The target is 8-oxo-dGTP diphosphatase from Bacillales.

Target sequence: MYRYTLCFINRGTELLMINRNKQPEMGVWNGVGGKIEPSEIPEQCVLREVFEETNIRLEKVSFTGTVTWINPVKGTSGMHVFLGEVSENYEYSTPVSIDEGILEWKEISWVLDSNNRGISNRIQEFLPLMIDGYILDHRYTYDQDGTTFCYEQVPLNQLA

Starting minibinder sequence: DDDDDDDDLTPFEIYLKLRAFNDVFYDKIEEILKKNGTVTDEEIEKLQEELAKEFNLTNYFEKRGITVSVVLPVVKKRFGLP

Predicted complex (target, then binder):
Amino acid sequence: MYRYTLCFINRGTELLMINRNKQPEMGVWNGVGGKIEPSEIPEQCVLREVFEETNIRLEKVSFTGTVTWINPVKGTSGMHVFLGEVSENYEYSTPVSIDEGILEWKEISWVLDSNNRGISNRIQEFLPLMIDGYILDHRYTYDQDGTTFCYEQVPLNQLA
Amino acid sequence: DDDDDDDDLTPFEIYLKLRAFNDVFYDKIEEILKKNGTVTDEEIEKLQEELAKEFNLTNYFEKRGITVSVVLPVVKKRFGLP
């Protein structure tokens, strides 16, 4: 049901962000991630996508919740969200131009600045909770025209 | 004034507040483990409630359904508890 993964890679006070050059998220900064392939579990997908997009081989990632969108126009889906960590001295120089867009380390204070128009409001809503390990479903329920939504957090029992 | 403090916080202010809360919360759980060799679900729940009041996070957590059931799995994984 959840077709995507998203990963925020932390280095000290920074997150590795990507500004994608393709719709639907063209022109905004987001985490690294992508679509889950048929033979993958979410953790396999996120590690593959991170390596493919950044050339970073993460030793581990921590699941930190889901984002669900229920949209009558654009469809219902969601993503599994993970945190990756590298040492605060990890050598990976940015900006880096890749096929998918531009990678850059961004200060968490910049990412969560309420005046930041380069980050979606949704990321700013769920990221403070996700970084600190509150495992929830962040649910966005859209109205019939697919434009206005209600945001809520739902406890994510390990519902397997 | 106290009623609306959490609703007026910016995303970064929330992040800082949650970080400060969790730094203290996990340190205190570790202290209990070192002294007693164990910690109960009830002790974790009481600690979370007490610290939430101290950090003015009680209303923030309630509005978001953040109860001990959300917190316990994370604590147990972090400290290797059953």

Every structure and outcome here is computed, and none has been confirmed by experiment.

## Variant 1: K77V

What would you expect if K77V were applied to the starting binder?

Result: Expect much weaker binding. Lys77, in the binder's fourth helix, has no lasting contact with the target, yet with valine there the binder cannot be placed reliably. The contacts do not explain this loss. The starting design remains the incumbent, the best so far.

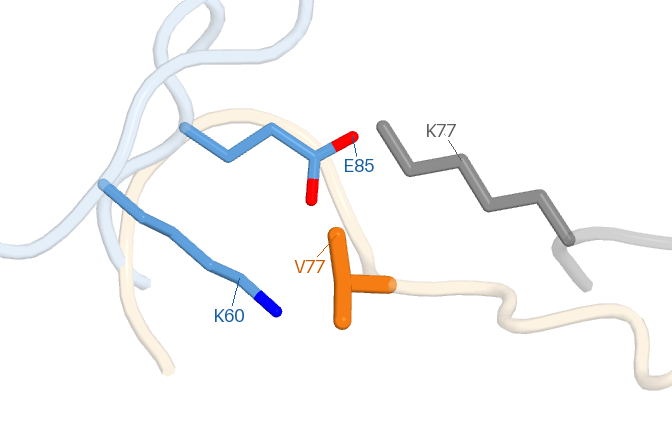
K77V is overlaid on the incumbent's pose, with the old side chain in gray, the new one in orange, and target Lys60 and Glu85 in blue. In every panel, a dashed line is a polar contact in that particular model; only those that persist from model to model count as bonds in the text.

## Variant 2: I66F

What's the effect of I66F on binding?

Result: Negative, and strongly so in the prediction. From a binder loop, Ile66 rests against target Tyr134 and Leu136. Phenylalanine keeps both partners, and binder Asn22 even gains packing against Tyr134. Both side chains are hydrophobic, so the trouble may be shape: a broad ring could fit less well than a compact, branched chain.

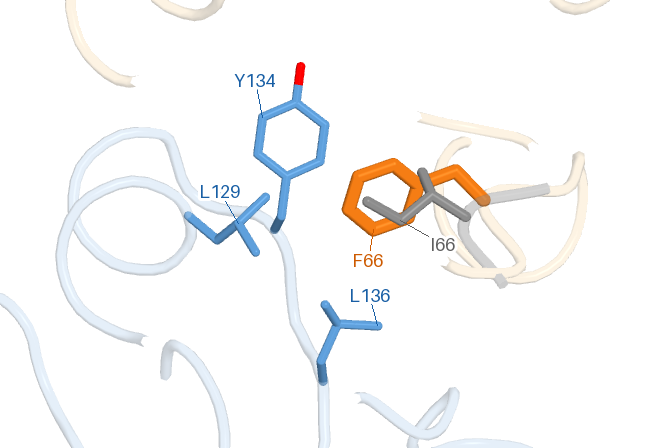
I66F is shown with target Leu129, Tyr134 and Leu136.

## Variant 3: L18R/F61D/I66V

Should L18R/F61D/I66V go into the affinity-maturation round?

Result: No; it is predicted to undermine binding badly. In the incumbent, Leu18 lies against target Pro128 and Leu129, Phe61 against target Tyr134, and Ile66 against target Tyr134 and Leu136. The variant has no dependable bound arrangement. Two charges and a shortened side chain plausibly spoil this hydrophobic cluster, though their shares cannot be separated here.

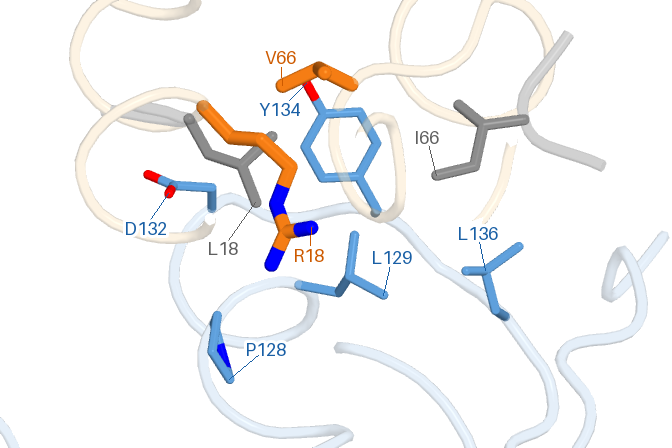
L18R and I66V are overlaid on the incumbent's pose, beside target Pro128, Leu129, Asp132, Tyr134 and Leu136.

## Variant 4: L18R

Is binding preserved with L18R alone?

Result: No, predicted binding is greatly reduced. Position 18, in the binder's first helix, leaves target Pro128 and Leu129, and the arginine forms a salt bridge with target Asp132 and a hydrogen bond to Tyr134. Binder Asn22 switches its hydrogen bond from Tyr134 to Asp132, while binder Ile66 loses target Leu136. The new polar contacts apparently cannot repay the lost hydrophobic packing.

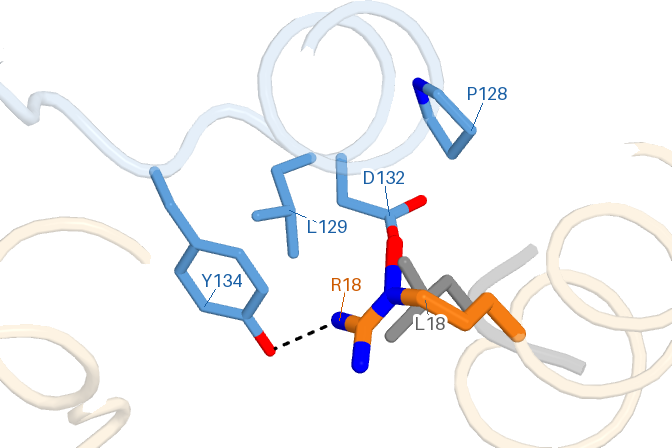
L18R is shown with target Pro128, Leu129, Asp132 and Tyr134.

## Variant 5: Y15F/L18V/R64N

What would you expect from Y15F/L18V/R64N?

Result: Expect weaker binding, likely. Binder Phe15 keeps the tyrosine's contacts with target Ile108, Leu112 and Ile131. Binder Asn64 still meets target Gln153, adding a hydrogen bond to it and contact with target Leu129. Binder Val18, however, trades target Pro128 and Leu129 for Asp132 and Tyr134. That shift resembles the one in L18R, making L18V a suspect, though it is not tested alone.

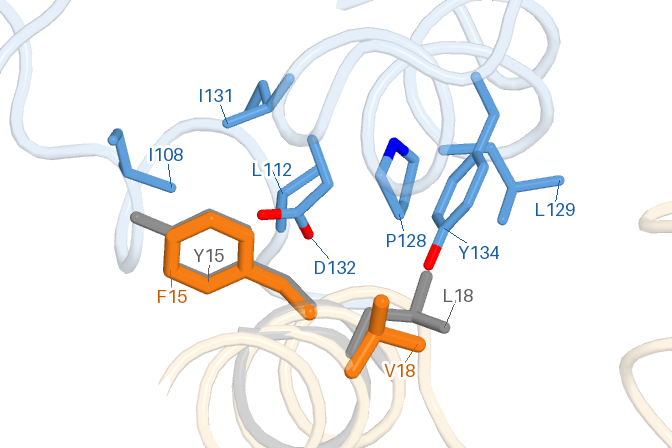
Y15F and L18V are shown with target Ile108, Leu112, Pro128, Leu129, Ile131, Asp132 and Tyr134.

## Variant 6: P11T

What does P11T do to binding?

Result: Negative, by a large predicted margin. Pro11, at the start of the binder's first helix, nestles against target Leu112 and Gln124. With threonine, no trustworthy complex emerges. Proline's ring may both supply a nonpolar surface and hold the backbone where the helix begins.

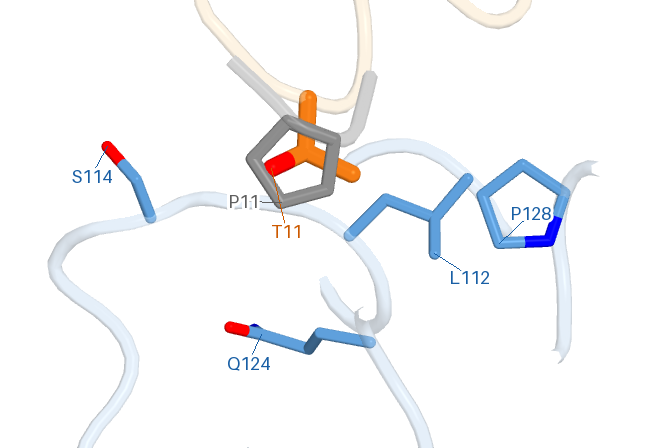
P11T is shown with target Leu112, Ser114, Gln124 and Pro128.

## Variant 7: F12W

Should F12W go into the affinity-maturation round?

Result: Yes; it is predicted to boost binding. Phe12, in the binder's first helix, contacts target Ser109 and Leu112 and shares a backbone hydrogen bond with Leu112. Tryptophan keeps all of this and also reaches target Ile108, so its larger ring probably covers more of the hydrophobic surface. Elsewhere, binder Val70 gains contact with target Tyr134. This variant becomes the incumbent, and F12W is carried forward.

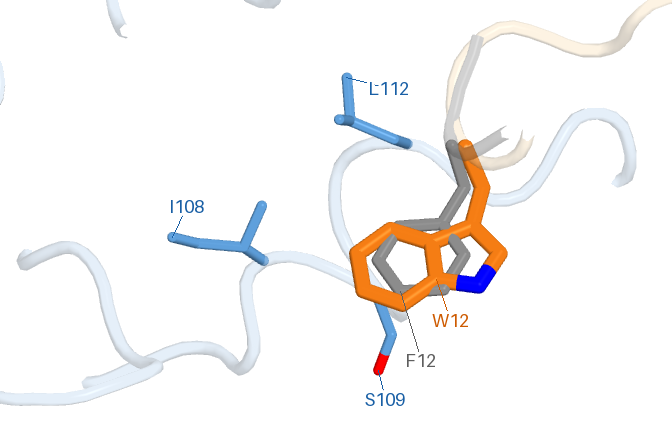
F12W is shown with target Ile108, Ser109 and Leu112.

## Variant 8: P11E/L18A/Y60Q

Is binding preserved in the P11E/L18A/Y60Q variant?

Result: No, it is predicted to fall steeply. The incumbent sets Pro11 against target Leu112 and Gln124, Leu18 against target Pro128, and Tyr60 against target Leu129. After the edits, the binder's placement is uncertain. Each gives up nonpolar surface, which may explain their combined cost.

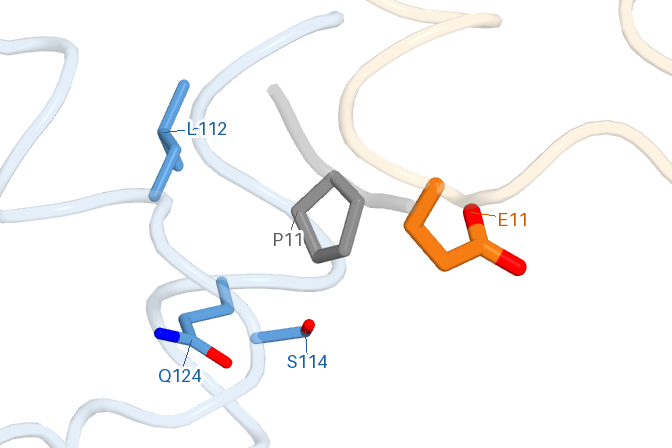
P11E is overlaid on the incumbent's pose, beside target Leu112, Ser114 and Gln124.

## Variant 9: K77V

What would you expect from K77V now that the binder carries Trp12?

Result: Expect weaker binding, likely. Binder Lys77 only grazes target Ser62, and valine finds no consistent partner. So faint a contact hardly explains the loss. Valine is less favorable in helices than lysine, which could matter in both tests of this edit, as could the missing positive charge.

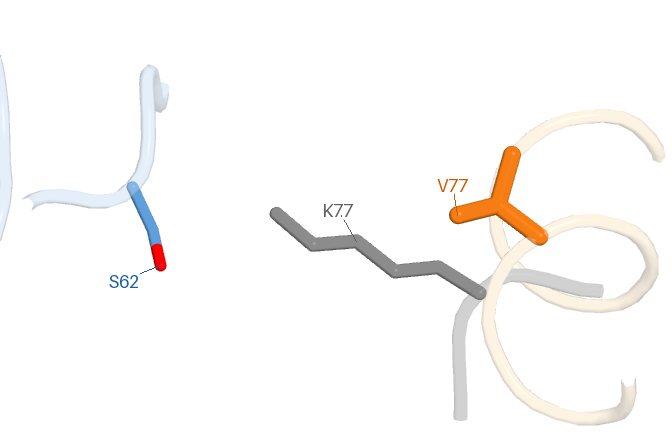
K77V is shown with target Ser62.

## Variant 10: I14K/Y15V/K63R

What's the effect of I14K/Y15V/K63R?

Result: Negative, with a large predicted loss. Binder Ile14 and Lys63 merely brush target Pro128 and Gln153, respectively, whereas binder Tyr15 sits among target Ile108, Leu112, Pro128 and Ile131. The variant yields no reliable complex. Losing that aromatic ring is a plausible cause, but the other edits may contribute.

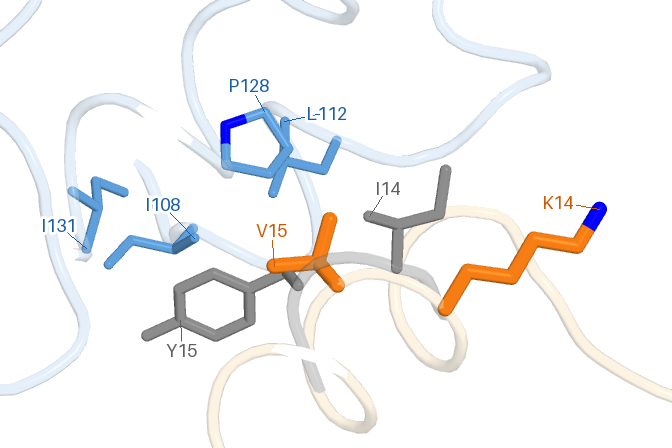
Y15V and I14K are overlaid on the incumbent's pose, beside target Ile108, Leu112, Pro128 and Ile131.

## Variant 11: W12N

Does W12N belong in the affinity-maturation round?

Result: No; it is predicted to weaken binding severely. Binder Asn12 retains contact with target Ser109 and Leu112, including the backbone hydrogen bond, but no longer reaches Ile108. That bond survives with phenylalanine, tryptophan and asparagine alike, so the differences among them probably come from the nonpolar surface each offers.

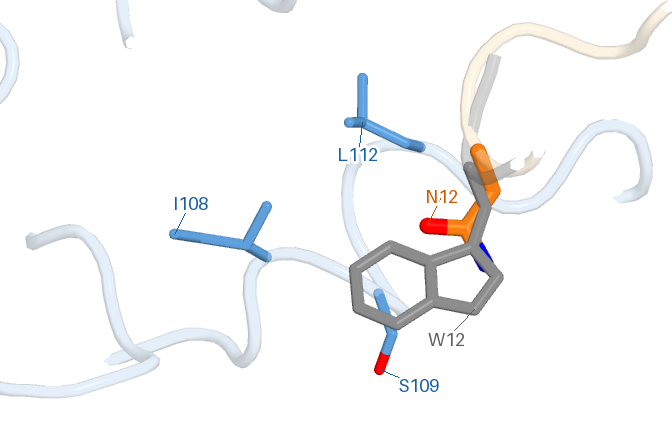
W12N is shown with target Ile108, Ser109 and Leu112.

## Variant 12: L18E

Is binding preserved in the L18E variant?

Result: No, modelled binding is sharply reduced. Binder Leu18 touches target Pro128, whereas glutamate lies against target Asp132, where the two negative charges presumably repel. Binder Arg64 gains contacts with target Glu125 and Leu129, but binder Asn22 loses its hydrogen bond to target Tyr134, and binder Ile66 loses target Leu136. With either charge faring badly, position 18 appears to need a hydrophobic side chain.

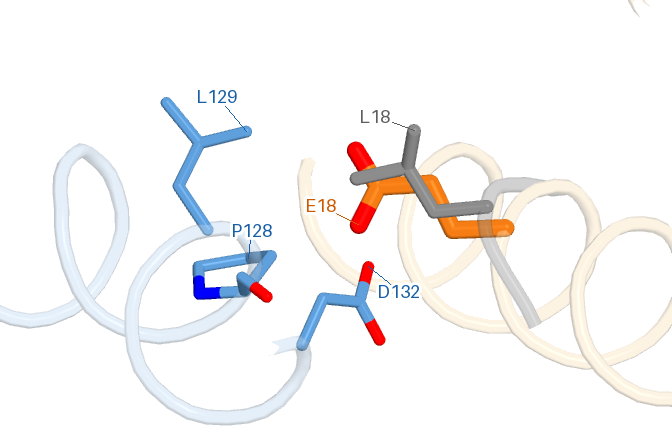
L18E is shown with target Pro128, Leu129 and Asp132.

## Variant 13: T10S/P11K/W12T

What would you expect if T10S/P11K/W12T were applied to the incumbent?

Result: Expect far weaker binding. Thr10, in a binder loop, meets target Ser114, while binder Pro11 and Trp12 gather around target Leu112. With all three replaced, the binder finds no convincing position. The loss agrees with P11T and W12N, which also remove these rings, although none of the present edits is tested alone.

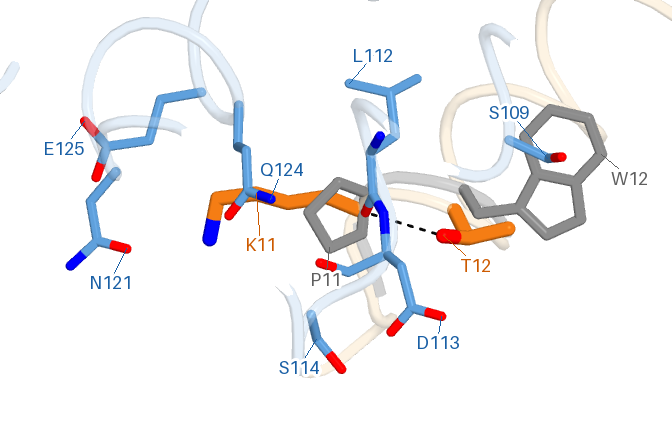
P11K and W12T are shown with target residues including Ser109, Leu112, Ser114 and Gln124.

## Variant 14: S69N/V74T/K77R

What's the effect of S69N/V74T/K77R?

Result: Positive, according to the prediction. All three edits lie in the binder's fourth helix. Position 69 has no regular partner before or after. Where Val74 leans on target Tyr134, the similarly sized threonine brings a hydroxyl, meets target Gly133 and hydrogen-bonds to its backbone. Binder Arg77 skims target Phe63 as well as Ser62.

In the binder's first helix, Leu18 and Asn22 gain packing against target Tyr134, and Arg19 regains the salt bridge to target Asp132 seen in the starting design. The new hydrogen bond is an attractive explanation, but the credit belongs to the set. All three edits join F12W in the new incumbent.

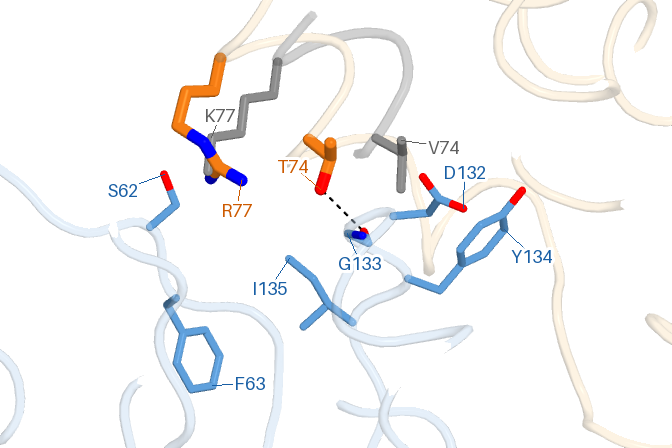
V74T and K77R are shown with target Ser62, Phe63, Asp132, Gly133, Tyr134 and Ile135.

## Variant 15: Y15A

Should Y15A go into the affinity-maturation round?

Result: No; it is predicted to undermine binding heavily. Tyr15, in the binder's first helix, covers target Ile108, Leu112 and Ile131. With alanine, the complex cannot be modelled with confidence. A lone methyl group is probably too small to span this hydrophobic patch, which also supports the suspicion about Y15V.

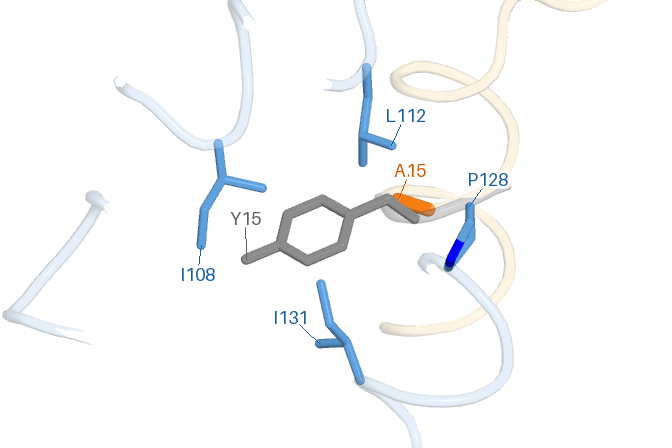
Y15A is shown with target Ile108, Leu112, Pro128 and Ile131.

## Variant 16: R19Y/Q48H/R77V

Is binding preserved in the R19Y/Q48H/R77V variant?

Result: No, predicted binding is much reduced, and no clear binding mode remains. Tyrosine cannot reproduce the salt bridge from binder Arg19 to target Asp132. Binder Arg77 touches the target only lightly, but valine there has already fared poorly twice. Gln48, in the binder's second helix, has no persistent target contact. Either arginine's removal could matter, and Q48H cannot be excluded.

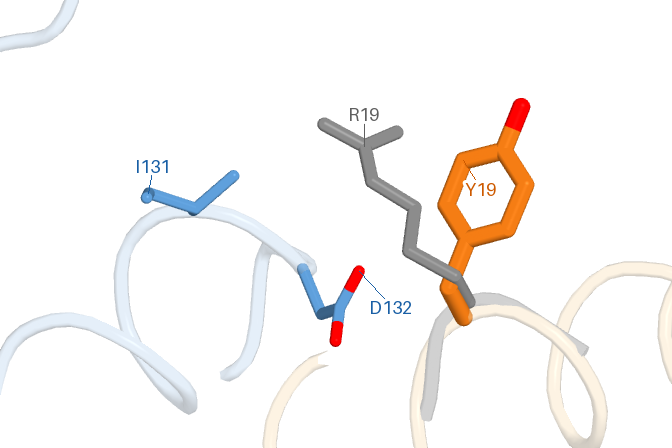
R19Y is shown with target Ile131 and Asp132.

## Variant 17: W12T/Y15L/R19Y

What would you expect from W12T/Y15L/R19Y?

Result: Expect much weaker binding. The binder's first helix loses both aromatic rings that cover target Ile108 and Leu112, along with the charge that pairs with target Asp132. No credible placement is left from which to read new contacts, and any of these losses could contribute. The incumbent stands.

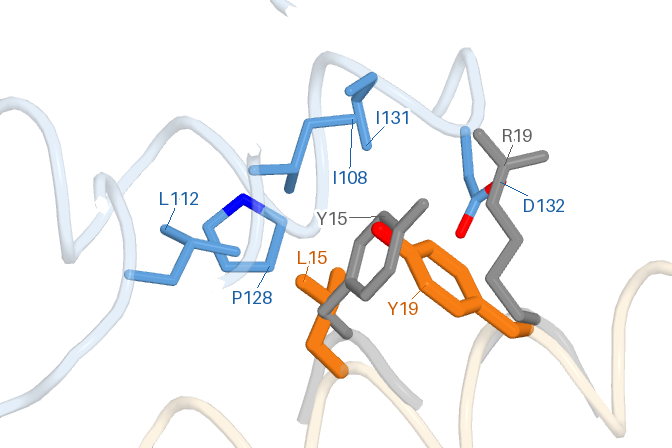
Y15L and R19Y are overlaid on the incumbent's pose, beside target Ile108, Leu112, Pro128, Ile131 and Asp132.

## What the target wants

The best design is variant 14, which carries F12W/S69N/V74T/K77R. Its interface is modelled with confidence, and it is predicted to bind far better than the starting design.

Final sequence: DDDDDDDDLTPWEIYLKLRAFNDVFYDKIEEILKKNGTVTDEEIEKLQEELAKEFNLTNYFEKRGITVNVVLPTVKRRFGLP

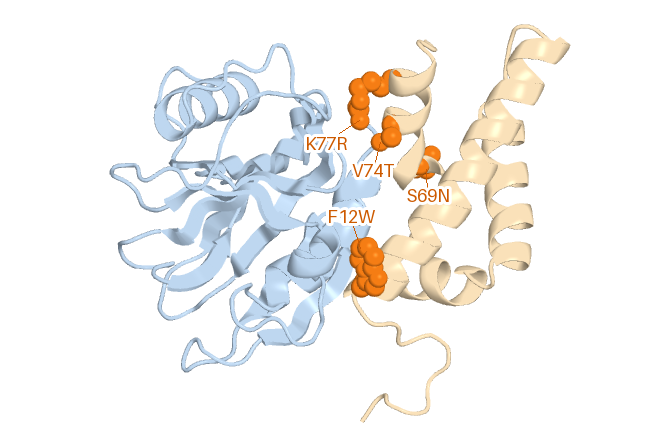
The final complex is shown with the target in pale blue, the binder in pale orange, and the side chains that differ from the start as orange spheres.

The predictions favor a binder whose first helix covers the target's hydrophobic helical surface. That means proline at binder position 11, tryptophan at 12 and a large ring such as tyrosine at 15, together covering target Ile108, Leu112 and Ile131. Leucine is favored at binder position 18, against target Pro128 and Leu129.

Along the target loop from Gly133 to Leu136, the best model uses binder Phe61, Ile66, Val70 and Pro73 for nonpolar packing. Polar links accompany them: binder Arg19 pairs with target Asp132, binder Asn22 hydrogen-bonds to target Tyr134, and binder Val70 and Thr74 hydrogen-bond to the target backbone at Ile135 and Gly133, respectively. Of these binder positions only 66 is tested alone, and Thr74 is supported only together with Asn69 and Arg77.

The predictions argue against threonine at binder position 11, small side chains at 12 or 15, either charge at 18, phenylalanine at 66 and valine at 77. They favor keeping the hydrophobic contacts intact and adding polar ones only where that packing survives.